Target, a dTTP/UTP pyrophosphatase from Turicibacter: MGIILASQSPRRKELLELAGIEHRVVVSAVDEVMDADLDVAGQVQDLAIQKACAVADLFESETVIGADTIVVCDGKILGKPKNEEDAFNTLKNLSGRKHQVMTGVSIINKEKELLTSFVNITDVEFYYVTDEWILNYIKSGEPMDKAGSYGIQGKGFELVKSISGDYYSVMGLPIAQLKRTLTHLNLI

Starting nanobody, numbered sequentially along the chain: EVQLLESGGGLVQPGGSLRLSCAASGRSISNFLMAWFRQAPGKERELVSEINVLGYTNYADSVKGRFTISRDNSKNTLYLQMNSLKPEDTAVYYCNAINLRRGKLNKYWGQGTLVTVSS

Co-folded model of the target and the binder:
């Protein structure tokens, strides 16, 4: 039995490698279906389950890990920017303020009839940054594939004043909790 | 087919305690991901707590340290022990269950039980 990461995120792949977890990447095209009746934590969990289930349908004897990460400010989900103007407006809004990063994780193995999930919620506070800094950051390209228009690992380090929670969850995967969960389930 | 029925809600003073139950019928819940959600008037349904098949639990920050989720597979029942209740805990509480069966993801909700915390 192997482990499949149902995500194209290079950061999630990197974190599994850091943890010494052998895996392969397999993704499926999944139309995300948001359940408007759920709060944002429930929605991110549901999306992580949907992503894992889509791949597990194809690989019934494998352990499949799905994940979804959202950035939430003032109760609003901040997705990936649609363009550079959207990235600028998002970063300007986050400057000098607190927000939350939520990562849902799902583990599915159909042969074992195993389904489990959890949601990590991490508080992040930004320093104030100038418009000039934001424009230069966007020029690097780093914001354009990331929820909330930033990455904590890369050049976006200048933004982060404090974190309460899991740094790796902000990167896209709460790898310590995931590894502990996989170990206790005897899946690694 | 699984049916979920919540009970144990009611009116309680701030600082008080309640224990919610979610009785499942139809099939054993031993292999289900179980959760409690709550919904206050005019708000989305909030994830309160969850428990997996190995008994690992998670809690919303707003209830951590005050609420305890548990399950009794022999009684096919999920519980939520709620201590040190606050007015902001006032909501309808819903039991949720998710499993995989025959390659299909199945989601079940109970009808809810009302918890009111007021002086």
């Amino acid at each position: 039995m192997g482990i499949i990461l149902a995500s194209q995120s290079p950061r999630r792949k990197e974190l599994l490698e850091l943890a010494g977890i052998e895996h392969r990447v397999v993704v499926s095209a999944v139309d995300e279906v948001m359940d408007a009746d759920l709060d944002v934590a429930g929605q991110v969990q549901d999306l992580a389950i949907q992503k894992a289930c889509a791949v597990a349908d194809l690989f019934e004897s494998e352990t499949v890990i799905g994940a979804d990460t959202i950035v939430v400010c003032d109760g609003k989900i901040l997705g990936k920017p649609k363009n550079e103007e959207d990235a600028f407006n998002t970063l300007k809004n986050l400057s000098g303020r607190k927000h939350q990063v939520m990562t849902g994780v799902s583990i599915i193995n159909k042969e074992k009839e195993l389904l489990t999930s959890f949601v990590n919620i991490t508080d992040v506070e930004f320093y104030y940054v100038t418009d000039e800094w934001i424009l230069n950051y966007i020029k690097s390209g780093e914001p354009m594939d990331k929820a909330g228009s930033y990455g904590i690992q890369g050049k976006g380090f200048e933004l982060v004043k404090s974190i309460s929670g899991d740094y790796y969850s902000v990167m896209g995967l709460p790898i310590a909790q995931l590894k502990r969960t996989l170990t206790h389930l005897n899946l690694i | 087919e699984v049916q979920l029925l919540e009970s144990g809600g009611g009116l309680v003073q701030p600082g008080g305690s309640l224990r919610l139950s979610c009785a499942a019928s139809g099939r054993s819940i031993s292999n289900f991901l179980m959760a409690w959600f709550r919904q206050a008037p005019g708000k989305e349904r909030e994830l309160v707590s969850e428990i997996n098949v190995l008994g690992y639990t998670n809690y919303a920050d707003s209830v951590k340290g005050r609420f305890t989720i548990s399950r009794d597979n022999s009684k096919n029942t999920l519980y939520l022990q709620m201590n040190s209740l606050k007015p902001e805990d006032t909501a309808v509480y819903y039991c949720n269950a998710i499993n995989l069966r025959r390659g299909k993801l199945n989601k079940y909700w109970g009808q809810g039980t009302l918890v009111t915390v007021s002086s």

The site spanned the target's strands at Ile108 and Glu113 to Val119, the helices bearing Gln45, Asp46, Ile49, Cys53, His184 and Leu185, and loops around Leu38 and Glu60. The nanobody began with its framework against target Leu38 and Asp39, CDR2 reaching Gln45, Thr116 and His184, and CDR1 and CDR3 meeting over Leu115. All structures and binding effects here came from computation, with no experiment behind them. Each mutant was compared with the reference, the best design up to that point.

V53H+L105Y was predicted to be damaging. Binder Val53 in CDR2 had grazed target Leu114 and Leu115, while Leu105 in CDR3 had rested on Ile49. The mutant could not be placed reliably. Either ring may have been too bulky or polar for its aliphatic surroundings.

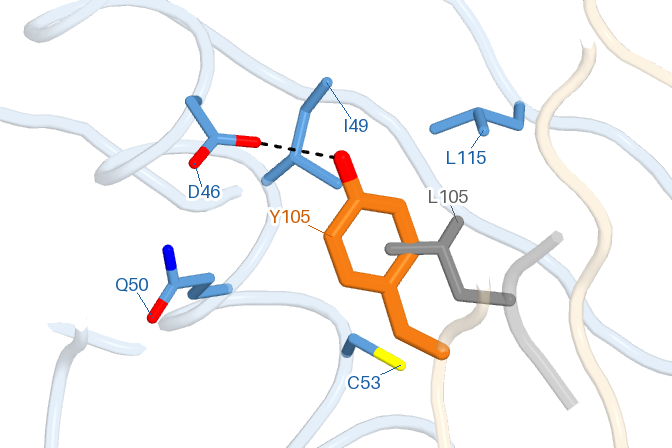
L105Y near target Asp46, Ile49, Cys53 and Leu115, with the old side chain gray, the new one orange and target residues blue. Dashes in these pictures mark polar contacts in a single prediction; only those that persist from model to model count as bonds in the text.

For N58D+I98F+L105P, the prediction was a damaging effect. Binder Asn58 in CDR2 had hydrogen-bonded to target Gln177, and Ile98 and Leu105 in CDR3 had covered Leu115 and Ile49. No dependable binding geometry emerged. An added charge, a larger ring and a proline's backbone constraint were all plausible causes.

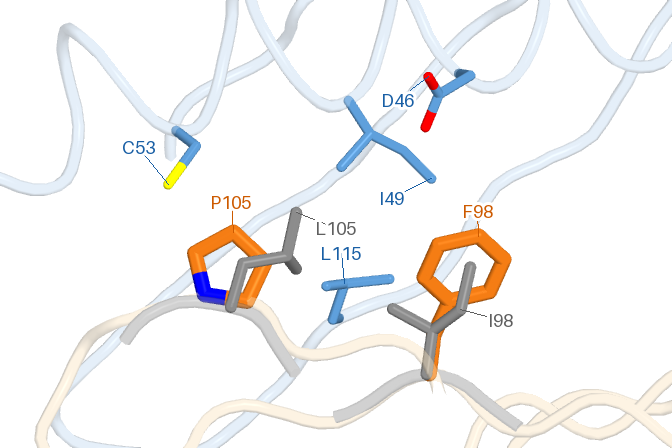
L105P and I98F near target Asp46, Ile49, Cys53 and Leu115.

L33Q+L100I+G103R was predicted to be advantageous and became the reference. In CDR1, Leu33 had lain against target Leu115, whereas Gln33 hydrogen-bonded to Thr116 and the backbone of Ser117. In CDR3, Ile100 kept the leucine's contacts with target Ile108 and Leu115 and also reached Lys110 and Glu113. Arg103 retained the glycine's backbone hydrogen bond to target Lys110 and added a salt bridge with Glu60. Each change looked chemically sensible, but their contributions could not be separated.

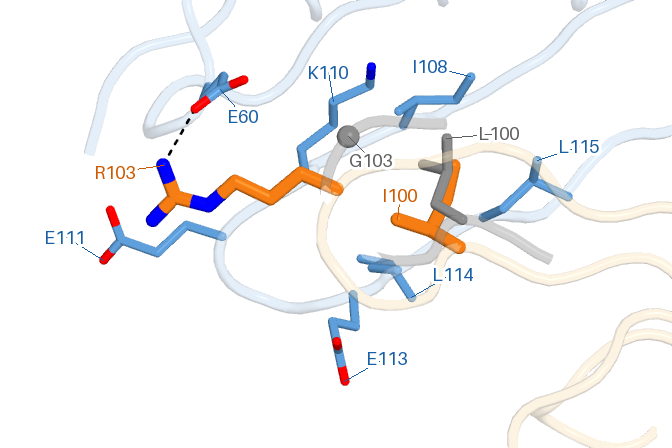
L100I and G103R near target Glu60, Ile108, Lys110, Glu113 and Leu115.

K104E was predicted to be severely damaging. Binder Lys104 in CDR3 had no steady partner, so lost contacts did not explain why the complex became uncertain. Charge reversal may have been unfavorable near a site rich in acidic residues, or may have altered the loop's shape.

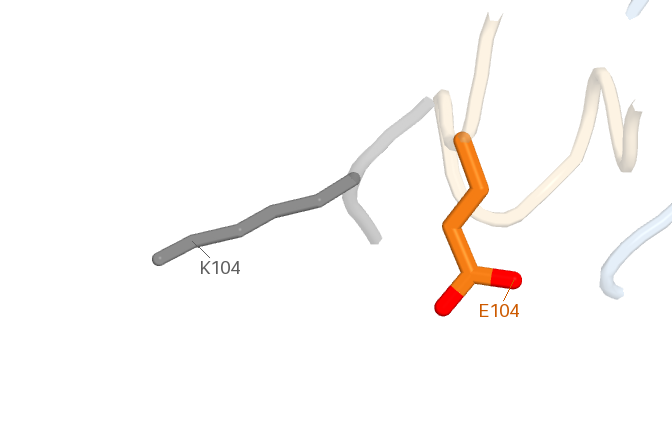
K104E superimposed on the reference pose, with no target residue close enough to draw.

R101Y came out as advantageous in the prediction and was carried forward. At this CDR3 position, arginine and tyrosine alike only brushed target Glu113. The gain belonged to this single substitution, but the contacts offered no explanation for it.

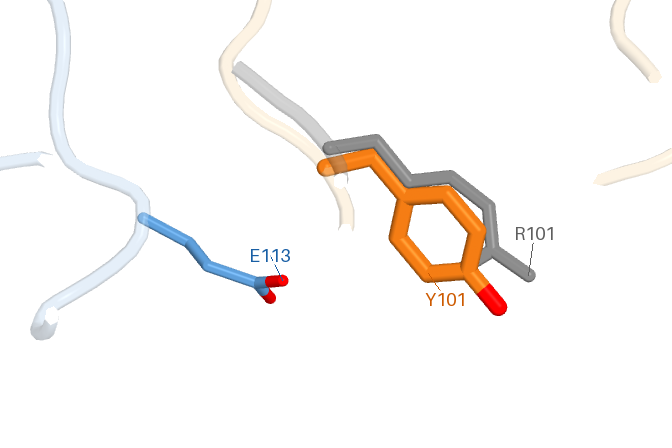
R101Y beside target Glu113.

E50D+Y101N was predicted to be strongly damaging. Binder Glu50 in CDR2 had hydrogen-bonded to target Gln45 and the backbone of Val119; the shorter aspartate reached only Gln45. Asn101 skimmed target Glu113 just as the tyrosine had. Reduced reach at position 50 was one possible cause, and removal of the beneficial Tyr101 was another.

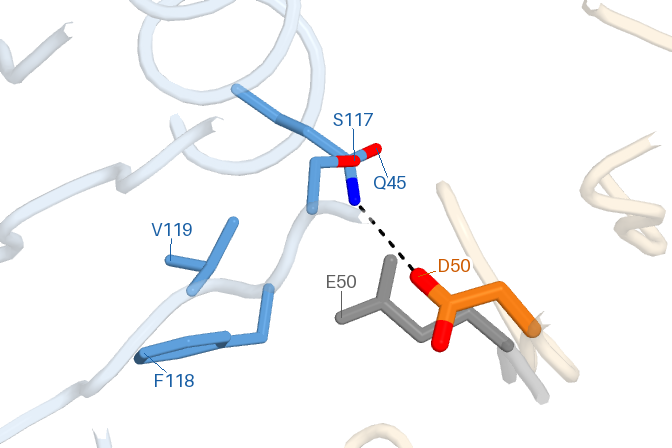
E50D near target Gln45, Ser117, Phe118 and Val119.

With I100D+R102S, the predicted effect was heavily damaging. Binder Ile100 had nestled among target Ile108, Lys110, Glu113 and Leu115, and Arg102 had made a backbone hydrogen bond to Glu113. The mutant had no trustworthy pose. Burying a carboxylate against hydrophobic residues and beside a glutamate was probably costly, although the serine could also have contributed.

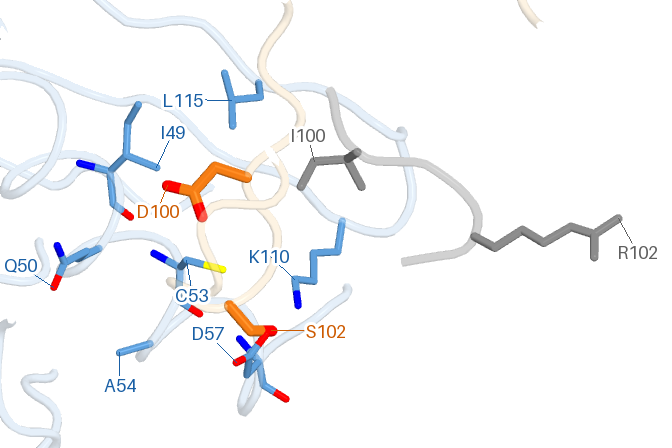
I100D and R102S superimposed on the reference pose, near target Cys53, Asp57, Lys110 and Leu115.

Q33N+L54F was predicted to be damaging. Binder Gln33 had engaged target Leu115, Thr116 and Ser117, and Leu54 in CDR2 had leaned on His184 and Leu185. The nanobody now adopted a different pose, with Asn33 hydrogen-bonding to target Asn89 and touching Lys92, and Phe54 against Asn89, Thr90 and Asn93. The shorter amide or the bulkier ring may have fitted the original site less well.

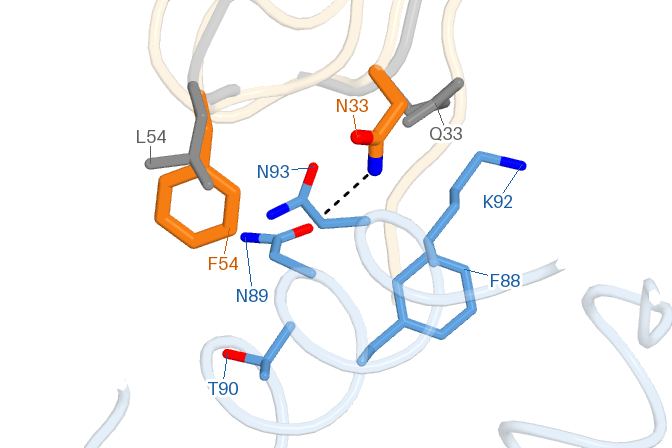
Q33N and L54F near target Asn89, Thr90, Lys92 and Asn93, with the previous binder superimposed on the mutant's pose.

V53Y+I100V+R103P was predicted to be very damaging, and its placement on the target was unresolved. Tyrosine put a large ring where binder Val53 had lightly touched target Leu114 to Thr116 and Leu185. Valine shortened the side chain facing target Ile108 and Leu115. Proline removed the charge that had paired with Glu60 and restricted a backbone that had bonded to Lys110. Any of these could have been responsible.

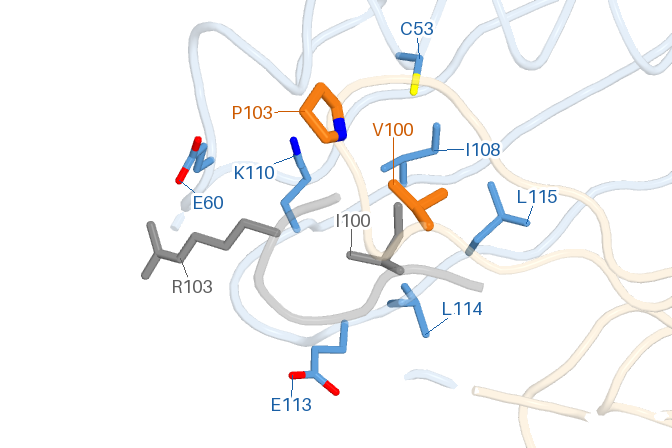
I100V and R103P near target Glu60, Ile108, Lys110 and Leu115.

The prediction for Q33L+N52H+I100D was also strongly damaging, with no reliable complex. Binder Gln33 and Asn52, the latter in CDR2, had both hydrogen-bonded to target Thr116. Leucine could not supply a side-chain hydrogen bond, and histidine changed the size and geometry of the other partner. Aspartate again replaced Ile100 at the hydrophobic patch, which reinforced the suspicion against it without isolating its effect.

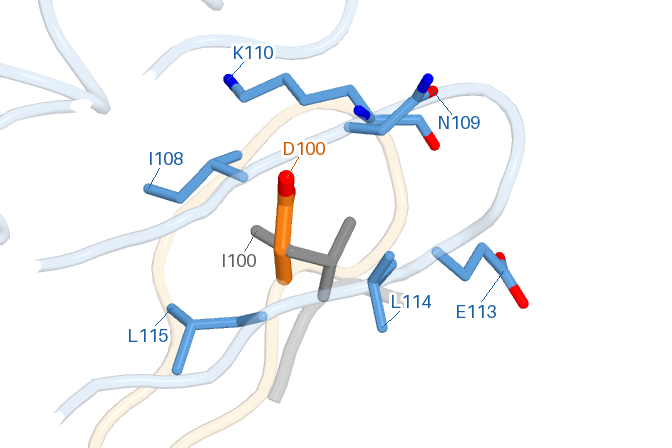
I100D superimposed on the reference pose, near target Ile108, Lys110, Glu113 and Leu115.

L54N was predicted to be tolerated, leaving the reference unchanged. Asn54 sat against target His184 and Leu185 as the leucine had. This CDR2 position apparently accepted a polar side chain of similar size.

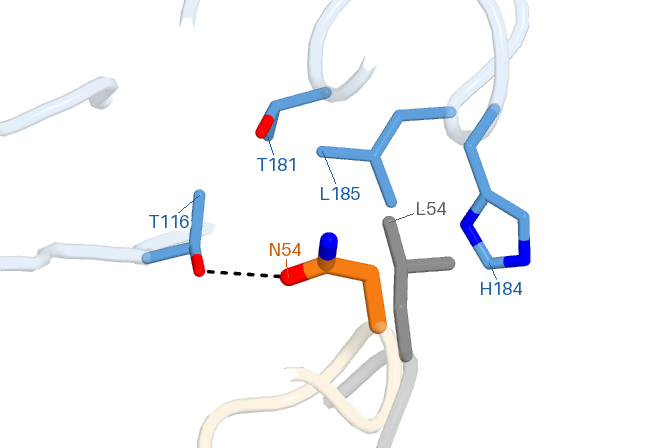
L54N near target Thr181, His184 and Leu185.

R103G+L105I+K107Y was predicted to be highly damaging. Gly103 kept the backbone bond to target Lys110 but lost the salt bridge with Glu60. Where Leu105 had covered target Ile49 and Cys53, isoleucine met Cys53 and Leu115. Lys107, also in CDR3, had paired with target Asp46, while tyrosine only grazed Asp46 and Ile49. Weaker charge pairing and shifted packing were both possible explanations.

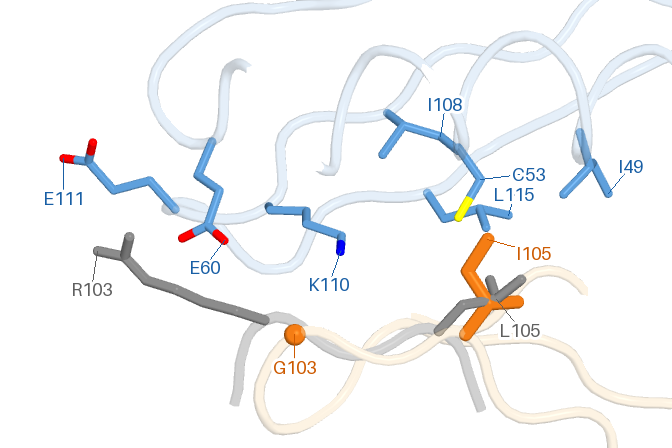
R103G and L105I near target Ile49, Cys53, Glu60, Lys110 and Leu115.

Y56D+I100L+R103G proved tolerated in the prediction and was not adopted. In CDR2, Asp56 gave up the tyrosine's hydrogen bond to target His184 and just reached Thr181. Leu100 retained the isoleucine's contacts except Ile108, and Gly103 again held Lys110 without the Glu60 salt bridge. Unless the substitutions offset one another, these lost contacts were dispensable. That pointed toward L105I or K107Y in the preceding mutant, and toward Gln33 as a source of the earlier gain.

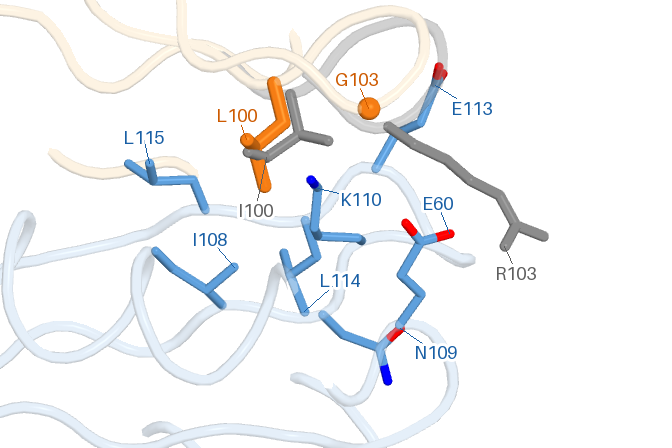
I100L and R103G near target Glu60, Ile108, Lys110, Glu113 and Leu115.

L54S+R102S was predicted to be severely damaging. Binder Leu54 had contacted target His184 and Leu185, and the Arg102 backbone had bonded to Glu113, but no credible pose remained. Because asparagine had been accepted at position 54, polarity alone was an unlikely cause. Serine may have been too small there, or unsuitable at position 102.

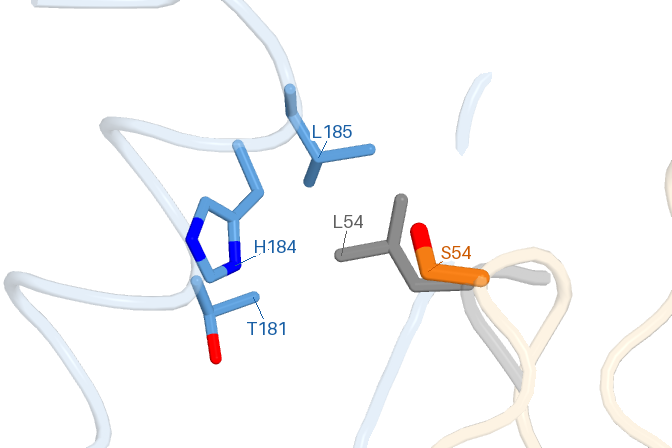
L54S superimposed on the reference pose, near target Thr181, His184 and Leu185.

On its own, I100F was predicted to be strongly damaging. The isoleucine's fit among target Ile108, Lys110, Glu113 and Leu115 gave way to an uncertain complex. Hydrophobicity was therefore not sufficient: the space seemed to suit isoleucine or leucine better than a rigid aromatic ring.

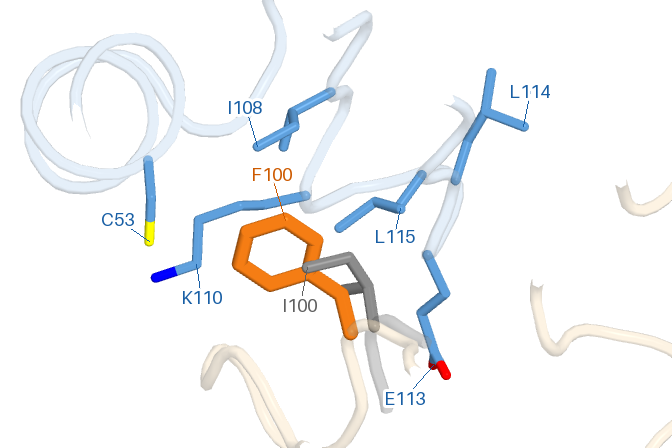
I100F near target Cys53, Ile108, Lys110, Glu113 and Leu115.

N99G+R102G was predicted to be advantageous and became the reference. In CDR3, Asn99 had lacked a steady partner, and Gly99 lightly touched target Leu115. Gly102 lost the backbone bond to target Glu113 and merely brushed it. Elsewhere, binder Gln33 gained packing against Thr116 and another hydrogen bond to Ser117, while framework Leu47 lost its backbone bond to Asp39. The glycines may have let the loop settle more comfortably. The result also suggested that losing arginine was not in itself what had hurt the R102S mutants.

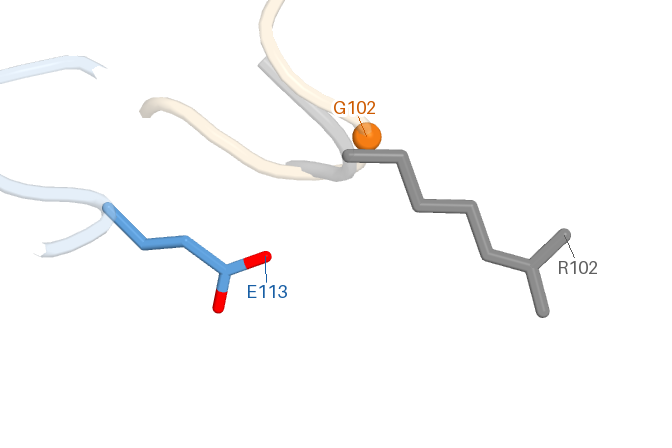
R102G beside target Glu113.

Q33N+G99T+R103K was predicted to be heavily damaging. Asn33 still bonded to target Thr116 and reached the backbones of Leu115 and Ser117, but lost the glutamine's additional bond to Ser117 and its packing there. Thr99 had no steady contact. Lys103 preserved the Glu60 salt bridge and Lys110 backbone bond without the arginine's packing, and binder Ile100 lost touch with Lys110. New contacts from binder Leu47 to Asp39 and Ala41, and from Glu50 to Val119, did not compensate. Shorter reach at position 33 or a stiffer CDR3 may have mattered, though neither was isolated.

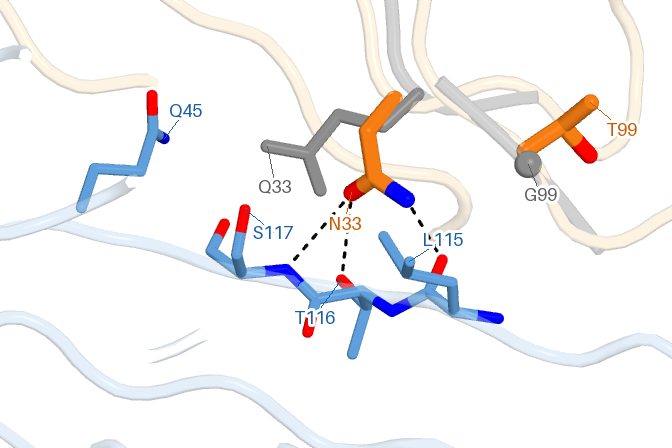
Q33N and G99T near target Gln45, Leu115, Thr116 and Ser117.

The best design carried L33Q+N99G+L100I+R101Y+R102G+G103R. It was predicted to be far better than the starting nanobody, with a confidently modelled interface.

Final sequence: EVQLLESGGGLVQPGGSLRLSCAASGRSISNFQMAWFRQAPGKERELVSEINVLGYTNYADSVKGRFTISRDNSKNTLYLQMNSLKPEDTAVYYCNAIGIYGRKLNKYWGQGTLVTVSS

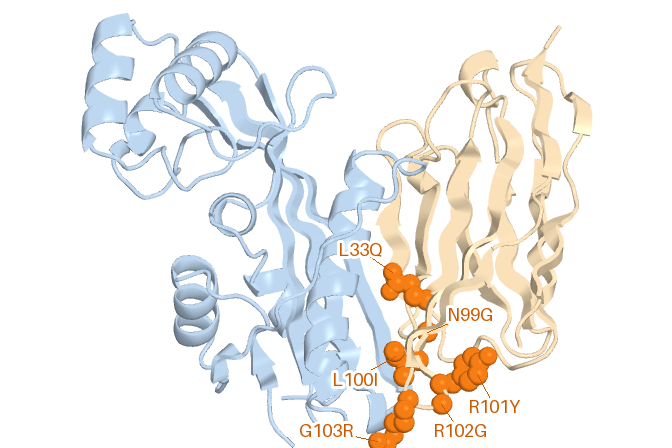
The final complex, with the target pale blue, the binder pale orange and side chains that differ from the start as orange spheres.

Overall, the predictions favored aliphatic cover for the target's hydrophobic patch: binder Ile98 on Leu115, isoleucine or leucine at position 100 beside it, and Leu105 on Ile49 and Cys53. Around this patch they favored Gln33 for hydrogen bonds to target Thr116 and Ser117, Glu50 for Gln45, and Lys107 for Asp46, although these preferences came from combined substitutions. Framework Phe37, Trp109 and residues 44 to 46 held the target's Leu38 loop and were never varied. In CDR3, Tyr101 and the glycine pair at 99 and 102 helped despite little direct contact. Position 54 accepted leucine or asparagine, and the side-chain contacts of Tyr56 and Arg103 appeared optional.

The clearest things to avoid were phenylalanine at binder position 100 and glutamate at 104. With less certainty, the predictions also disfavored aspartate at 100, asparagine at 33, rings at 53, serine at 102 and proline at 103 or 105.